Client: This site includes a tryptophan on one of its strands. The target is a TnsA endonuclease N-terminal domain-containing protein from Microbacterium sp. SCN 69-37, and the binder is a nanobody.

The target sequence is MARAVSIRAEVEWVIGGKHDRRDVLDAADVPFESVDVVRTPSSWKYKRNYEGYYWAATTGSHVWFESLYERAALMRLDRDRRVVGLAAQPMWIHWSGGLGKHAPDFFVRYRGGGAAIVDVKPVR

The starting nanobody is QVQLVESGGGLVQAGGSLRLSCAASGFPSDINPMAWYRQAPGKEREWVAAINTISGRTKYADSVKGRFTISRDNAKNTVYLQMNSLKPEDTAVYYCYVLSLSEYWGQGTQVTVSA

Modelled complex:
């Protein structure tokens, strides 16, 4: 059986406790800026000095961060006039072919409907 | 603006080696996963290899297992395809590919393997 298969990804998210999952290319209409945080507490490394809630003027709400690098990224995004939506850990992305899964640090919605996922890395 | 730029293609004799590079720029986030596809004249584009750039996990098409190695340099935001023991049937245009919220393709780099 040939495995000339495209790399595929499915996104999994939660709204109001309801879990949903779709091929990423079929999920353009999902309001990822408004979803629940998907990461479970058991995978959570909790350090009081480096995590917390950032109050975002953009959303009029608090957004979770887990490092000072993430807080700095939130501050930059909150000042960006093009950004109209922000959410922490908005989905699981499941890649085909045994490539694993990942929860992005943030989802960003731009004015005009564009979107991006953001993974914050330490500067090095 | 988002760009994927392949390099390293060329002409090589059968049994030889080439190393392809894909440099990514302008992406709003880190790229994950990255993959290589290829398209020979008159044929459908086919998947060759992929890497999860966070975990380092890799996968290969059966036709290239043991001969090709995909790797990354996250500091340079670059992915490589080391191609060893090349065969004439490996002749193709090789494309870098990223699947994020959308699909992104590079312009391609020609690899020609002479008998």
């Amino acid at each position: 059986m040939a495995r000339a298969v495209s790399i595929r990804a499915e996104v999994e998210w939660v709204i109001g406790g309801k879990h949903d999952r779709r091929d990423v290319l079929d999920a353009a209409d999902v309001p990822f800026e408004s979803v629940d945080v998907v990461r479970t507490p058991s995978s959570w490394k909790y350090k009081r000095n480096y995590e917390g809630y950032y109050w975002a003027a953009t959303t009029g709400s608090h957004v979770w961060f887990e490092s000072l690098y993430e807080r700095a990224a939130l501050m930059r995004l909150d000042r960006d006039r093009r950004v109209v939506g922000l959410a922490a850990q908005p989905m699981w992305i499941h890649w085909s072919g045994g490539l694993g899964k990942h929860a992005p640090d943030f989802f960003v919605r731009y004015r005009g409907g564009g979107a991006a996922i953001v993974d914050v890395k330490p500067v090095r | 603006q988002v760009q994927l730029v392949e390099s390293g293609g060329g002409l090589v004799q059968a049994g030889g080696s080439l190393r392809l590079s894909c440099a990514a720029s302008g992406f709003p986030s880190d790229i994950n996963p990255m993959a290589w596809y290829r398209q020979a004249p008159g044929k459908e584009r086919e998947w060759v290899a992929a890497i999860n750039t966070i975990s380092g996990r890799t996968k290969y098409a059966d036709s290239v297992k043991g001969r090709f190695t995909i790797s990354r340099d996250n500091a340079k935001n670059t992915v490589y395809l080391q191609m060893n023991s090349l065969k004439p049937e490996d002749t193709a245009v090789y494309y870098c590919y990223v699947l994020s919220l959308s699909e992104y393709w590079g312009q391609g780099t020609q690899v020609t393997v002479s008998a």

Consultant: That is target W95, numbering each chain sequentially rather than by an antibody scheme. All structures and binding effects here are computed estimates, untested by experiment.

Client: The first design combines S29->L in the binder's CDR1 with Y97->E in CDR3. What happens?

Consultant: S29 hydrogen-bonds to the backbone of target I117 and rests against V118, while Y97 only grazes target I7. Predicted binding is much weaker. The model finds no reliable pose, and either replacement could be responsible.

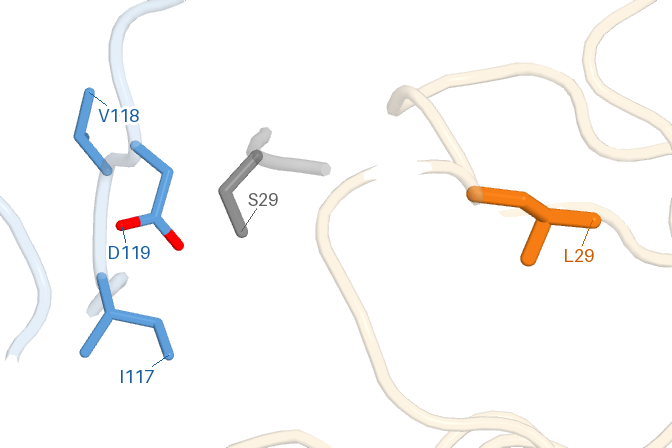
S29->L overlaid on the earlier pose near target I117, V118 and D119, with the old side chain gray, the new one orange and target residues blue. In every panel, a dashed line is a polar contact in that particular model; some don't hold up in repeat predictions, and the text doesn't count them.

Client: What about P33->S in CDR1?

Consultant: The proline lies against target W95. This design is far less likely to bind, by the model, and has no dependable placement. Serine probably gives up both a nonpolar contact and proline's restraint on the loop.

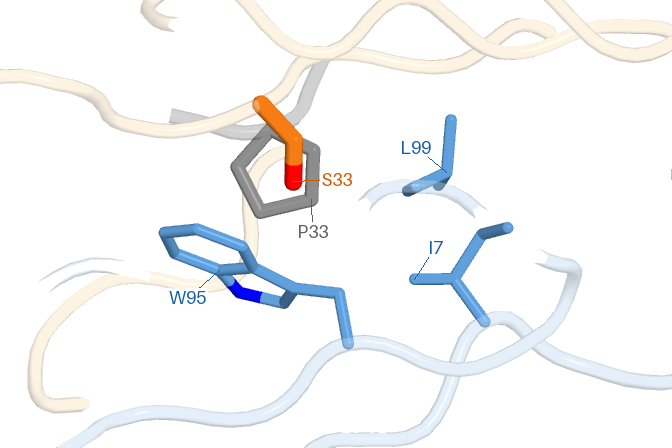
P33->S overlaid on the earlier pose, with target I7, W95 and L99.

Client: And L99->Q in the binder's CDR3?

Consultant: That leucine nestles among target I7, R8, A9, V24 and L25. The predicted effect is strongly negative, with no clear pose. A polar amide is likely a poor match for this mostly hydrophobic patch.

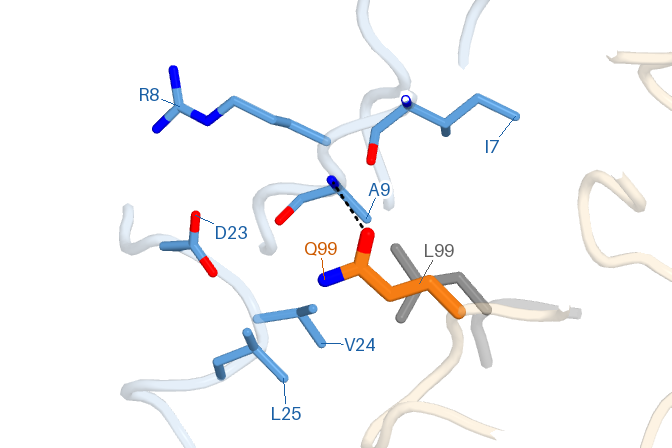
L99->Q beside target I7, A9, V24 and L25.

Client: How do Y97->W and S100->L fare together in CDR3?

Consultant: Y97 brushes target I7, and S100 brushes target V24 and I117. The design is expected to be a much weaker binder. No convincing complex emerges. The larger side chains may crowd the loop, but such light contacts explain little.

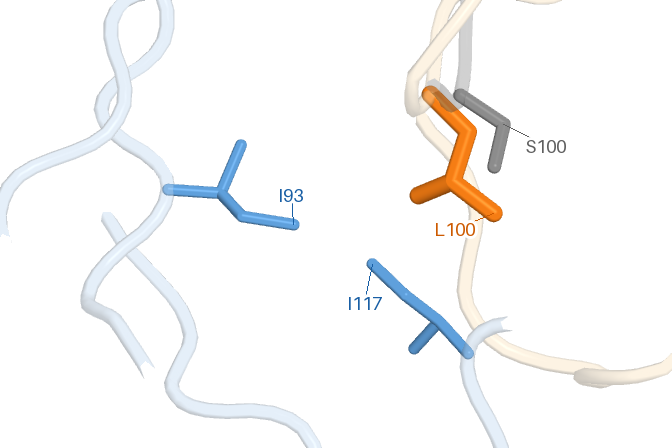
S100->L near target I93 and I117.

Client: What does D30->A do in CDR1?

Consultant: The aspartate forms a salt bridge with target K121. Predicted binding is about the same, and the start remains the best design so far. Alanine just reaches target D119, and binder S29 loses its bond to I117. The salt bridge seems dispensable, perhaps because water competes for both charges.

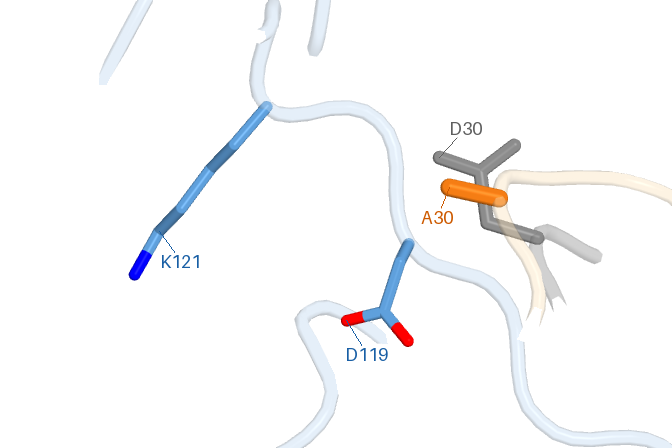
D30->A with target D119 and K121.

Client: And Y97->N by itself?

Consultant: The tyrosine has only its glancing contact with target I7. By the model, binding is far less likely, and the pose is uncertain. That contact cannot explain so large a drop; the ring may instead support the nanobody's own structure.

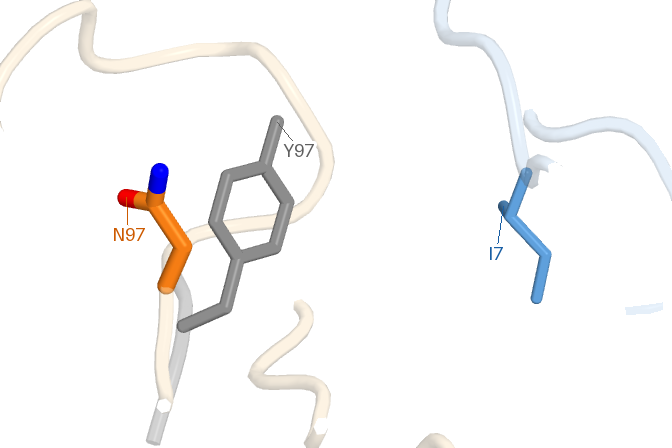
Y97->N near target I7.

Client: What about pairing S29->T with L101->V?

Consultant: S29 bonds to the backbone of target I117, and L101, in CDR3, lies along target A115, A116 and I117. The predicted effect is large and negative, with no trustworthy pose. Both new side chains branch close to the backbone, which may fit badly against this strand, but their effects cannot be separated.

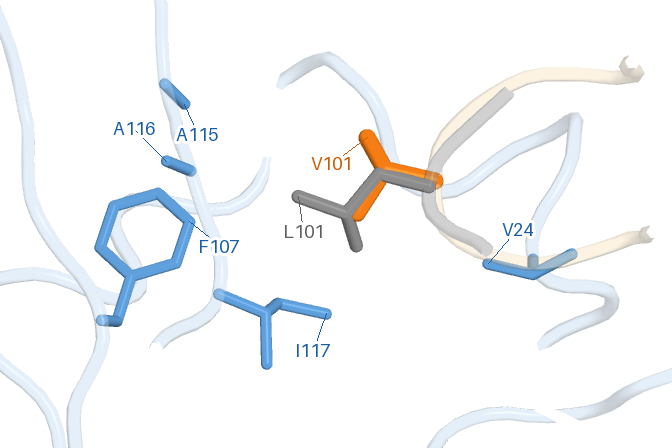
L101->V beside target A115, A116 and I117.

Client: How does S29->E compare?

Consultant: The serine has its hydrogen bond to target I117 and its contact with V118. Predicted binding is essentially unchanged, so the start stays. Glutamate keeps both interactions and also leans on I117, suggesting that serine itself is not required.

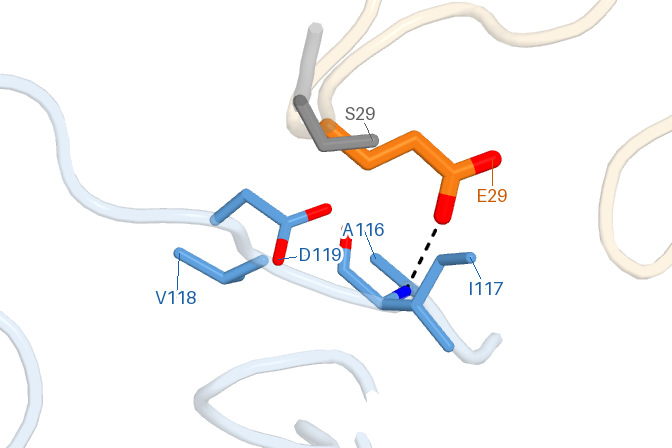
E29 from the S29->E replacement, with target A116, I117, V118 and D119.

Client: And L99->D in the binder?

Consultant: This removes the leucine from the patch around target I7, V24 and L25. The design is expected to be a far weaker binder and has no settled pose. Burying a charge among those side chains is probably costly.

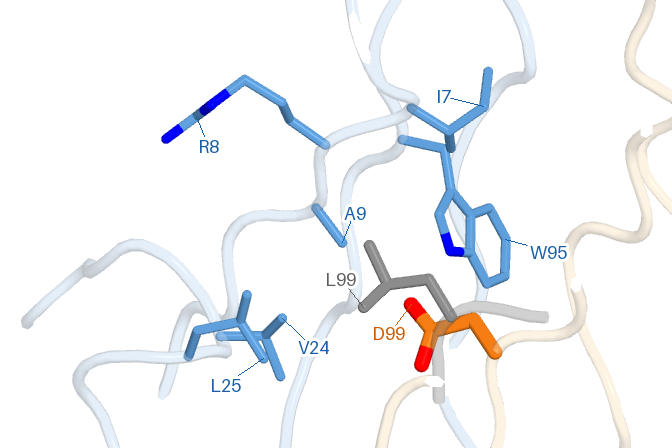
L99->D overlaid on the earlier pose, near target I7, A9, V24 and L25.

Client: What if P28->S accompanies L99->N?

Consultant: P28, in CDR1, rests on target A116, and binder L99 covers the same hydrophobic patch. Predicted binding is much weaker, again without a reliable pose. Asparagine fits the pattern of polar residues faring poorly at 99, although the lost proline may contribute.

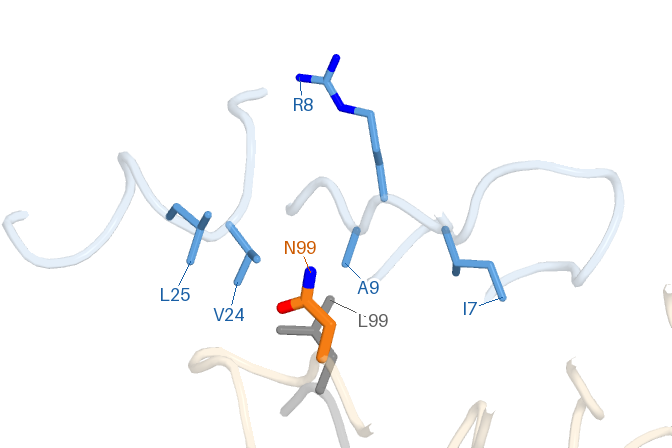
L99->N with target I7, R8, A9, V24 and L25.

Client: What does N32->L do in CDR1?

Consultant: The asparagine sits against target W95. The predicted effect is positive, making this the best design so far. Leucine keeps that contact and probably suits the aromatic ring better than an amide does. The loop also turns toward target D119: binder P28 makes a backbone hydrogen bond with it, S29 bonds to it instead of I117, and I31 touches it. Binder I54 loses contact with target H102.

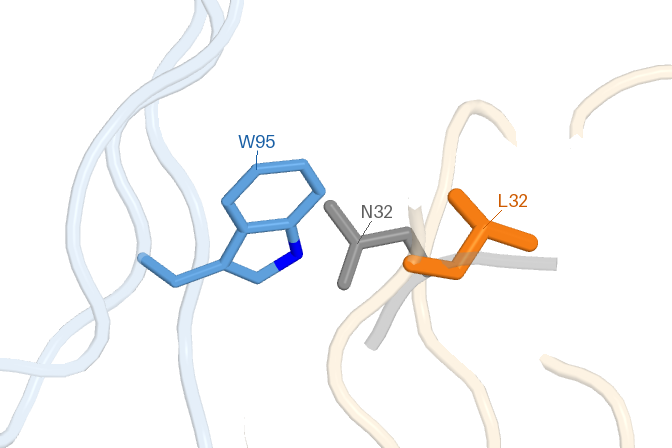
N32->L beside target W95.

Client: With L32 carried forward, what about I54->F in CDR2?

Consultant: The isoleucine now has no consistent target contact. The design is expected to be a weaker binder. Phenylalanine reaches target H102, and binder A35 meets target I7, but P28 loses its backbone bond with D119. The new contacts may not make up for that disturbance.

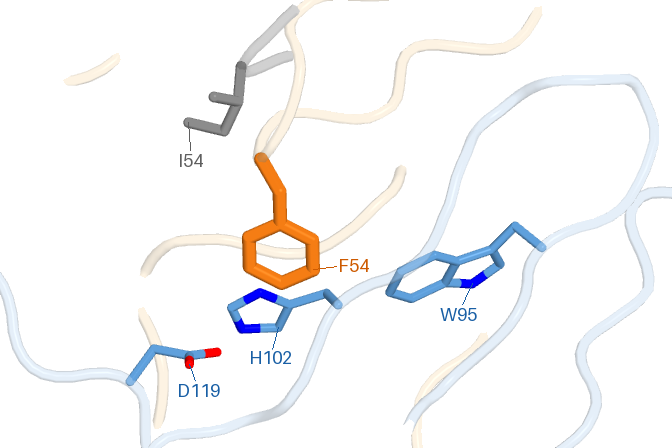
I54->F with target W95, H102 and D119.

Client: And Y97->L, on the L32 design?

Consultant: The tyrosine still only skims target I7. Predicted binding is far weaker, with no credible pose. Hydrophobicity alone seems insufficient here, and the target contacts still offer no explanation.

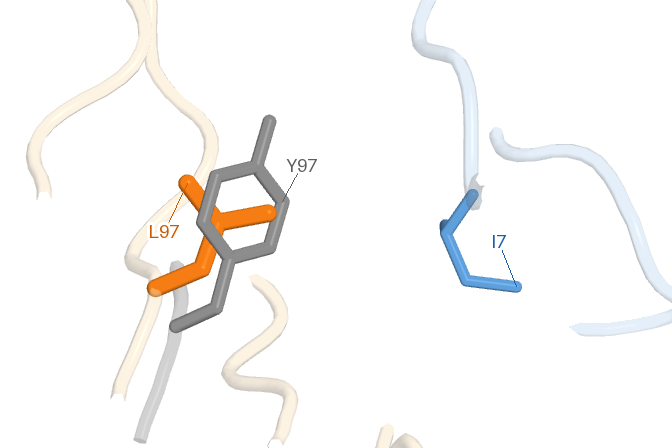
Y97->L beside target I7.

Client: How do D30->E and P33->Y work together in CDR1?

Consultant: D30 pairs with target K121, and P33 touches target W95 and L99. This design is more likely to bind, by the model, and becomes the best design so far.

The pose shifts. Y33 contacts target I7 and W95 and hydrogen-bonds to the I7 backbone. E30 gives up the salt bridge and bonds backbone to backbone with target I117, though it sits near the like charge of D119. Binder S29 returns to I117 and touches A116, L32 reaches target I93, and the P28 and S29 bonds to D119 disappear. Broader aromatic contact and backbone pairing are plausible reasons, but neither replacement can take sole credit.

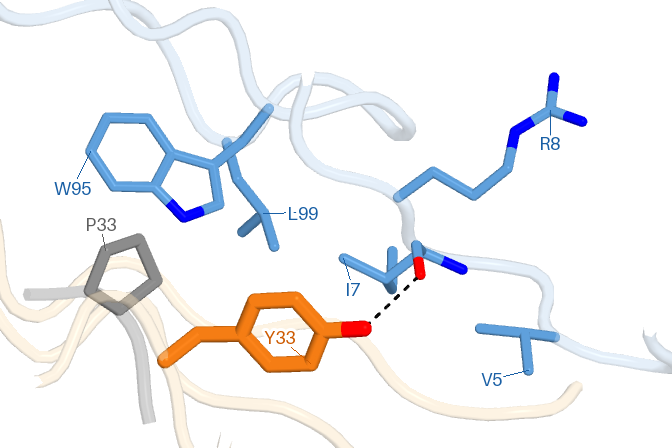
P33->Y among target V5, I7, R8, W95 and L99.

Client: Keeping those, what about Y33->K with L101->F?

Consultant: Y33 spans target I7 and W95, while L101 rests on target A115 and A116. The predicted effect is strongly negative, and no firm pose is found. Lysine may sit poorly between nonpolar side chains, or phenylalanine may be too bulky against the strand.

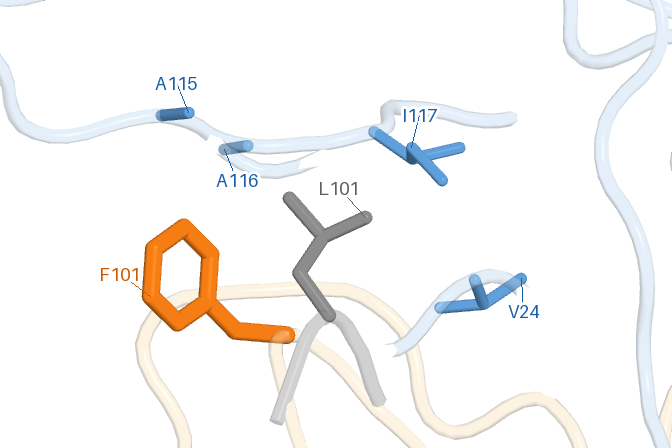
L101->F overlaid on the earlier pose, with target V24, A115, A116 and I117.

Client: And E30->V with I54->K?

Consultant: E30 pairs with the backbone of target I117 and touches D119, while I54 now contacts target W95 and H102. The design is expected to be a much weaker binder. Yet V30 keeps the backbone bond, K54 adds a salt bridge to D119, and binder R57 bonds to the backbone of target G98. Meanwhile, binder Y33 loses target W95, and framework W47 loses target I7. Those hydrophobic losses may outweigh the polar gains, though which replacement causes them is unclear.

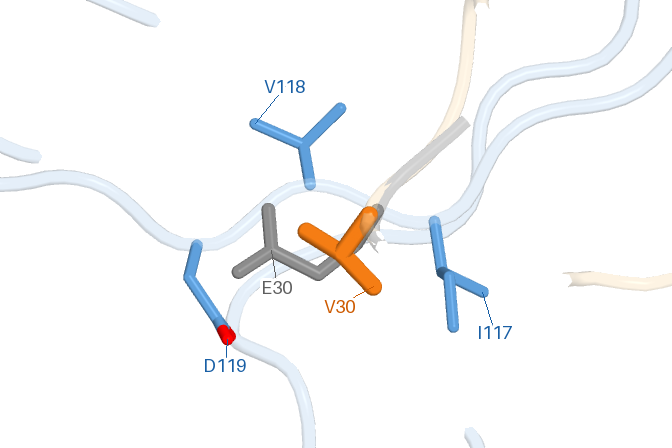
E30->V with target I117, V118 and D119.

Client: What does I54->F do alongside E30, L32 and Y33?

Consultant: Here the isoleucine starts against target W95 and H102. Predicted binding is stronger, giving a new best design so far. Phenylalanine holds both contacts and extends to target D119. Binder E30 gains contact with V118 and a bond to the D119 backbone, and the close approach of their charges disappears. The same replacement was unfavorable earlier, so the shifted pose probably places the ring where it can help.

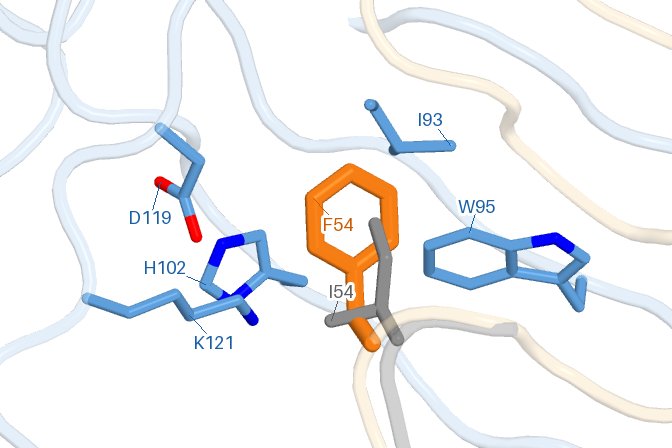
I54->F among target I93, W95, H102, D119 and K121.

Client: With F54 kept, what about K59->L and L101->S?

Consultant: K59, in CDR2, touches target V5 and G97, and L101 lies along target A115, A116 and I117. By the model, this design is less likely to bind. L59 contacts the target's G97 to L99 loop, binder Y33 reaches target L99, and framework Y37 gains contacts at target V5 and S6. However, S101 merely grazes target L25, and both S29 and E30 lose their bonds to I117. A loosened hold on that strand is the likely cause, though neither replacement is isolated.

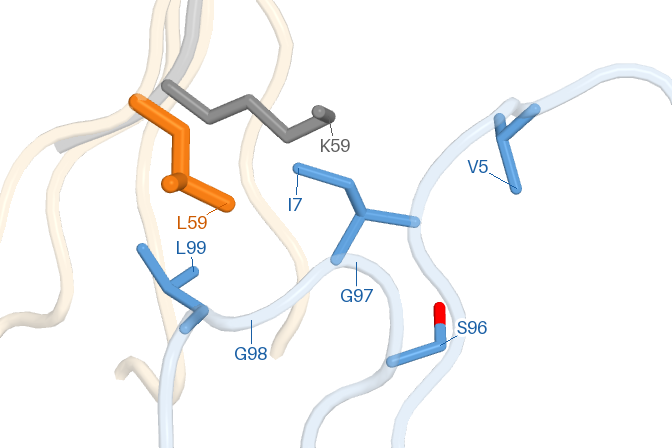
K59->L with target V5, I7, G97, G98 and L99.

Client: Which design is best overall?

Consultant: The one carrying D30->E, N32->L, P33->Y and I54->F. It is expected to be a much stronger binder than the start, and its interface is modeled with confidence.

Its sequence is QVQLVESGGGLVQAGGSLRLSCAASGFPSEILYMAWYRQAPGKEREWVAAINTFSGRTKYADSVKGRFTISRDNAKNTVYLQMNSLKPEDTAVYYCYVLSLSEYWGQGTQVTVSA

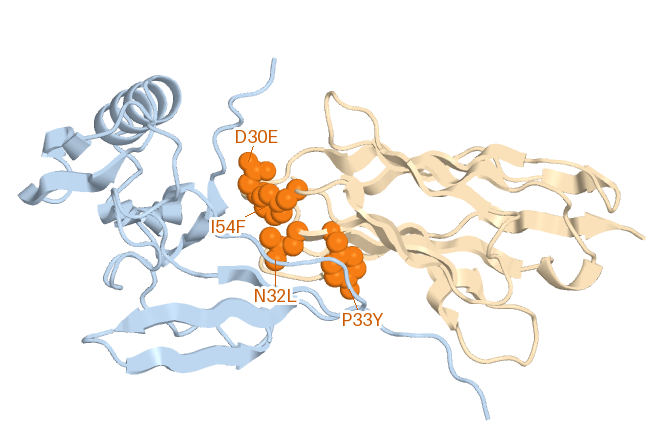
The whole final complex, with the target pale blue, the binder pale orange and side chains that differ from the start as orange spheres.

Client: So what does this target want from a binder?

Consultant: The predictions favor nonpolar and aromatic side chains around target W95: leucine at binder 32, tyrosine at 33 as introduced with E30, and phenylalanine at 54 once that CDR1 arrangement is present. Binder Y33 and W47 also cover target I7, while N52 and R57 bond to the backbone of the neighboring glycine-rich loop.

They also favor hydrogen bonds from binder 29 and 30 to the target backbone at I117 and D119. Serine or glutamate serves at 29 in the starting pose, and the original salt bridge at 30 appears unnecessary.

In CDR3, the predictions favor keeping leucine at 99 against target V24 and L25, leucine at 101 against A115 to I117, and tyrosine at 97 despite its minimal contact. The evidence for 101 comes only from paired replacements. They argue against polar or charged residues at binder 99, serine at 33, and gaining a salt bridge at the expense of hydrophobic contact with target W95 and I7.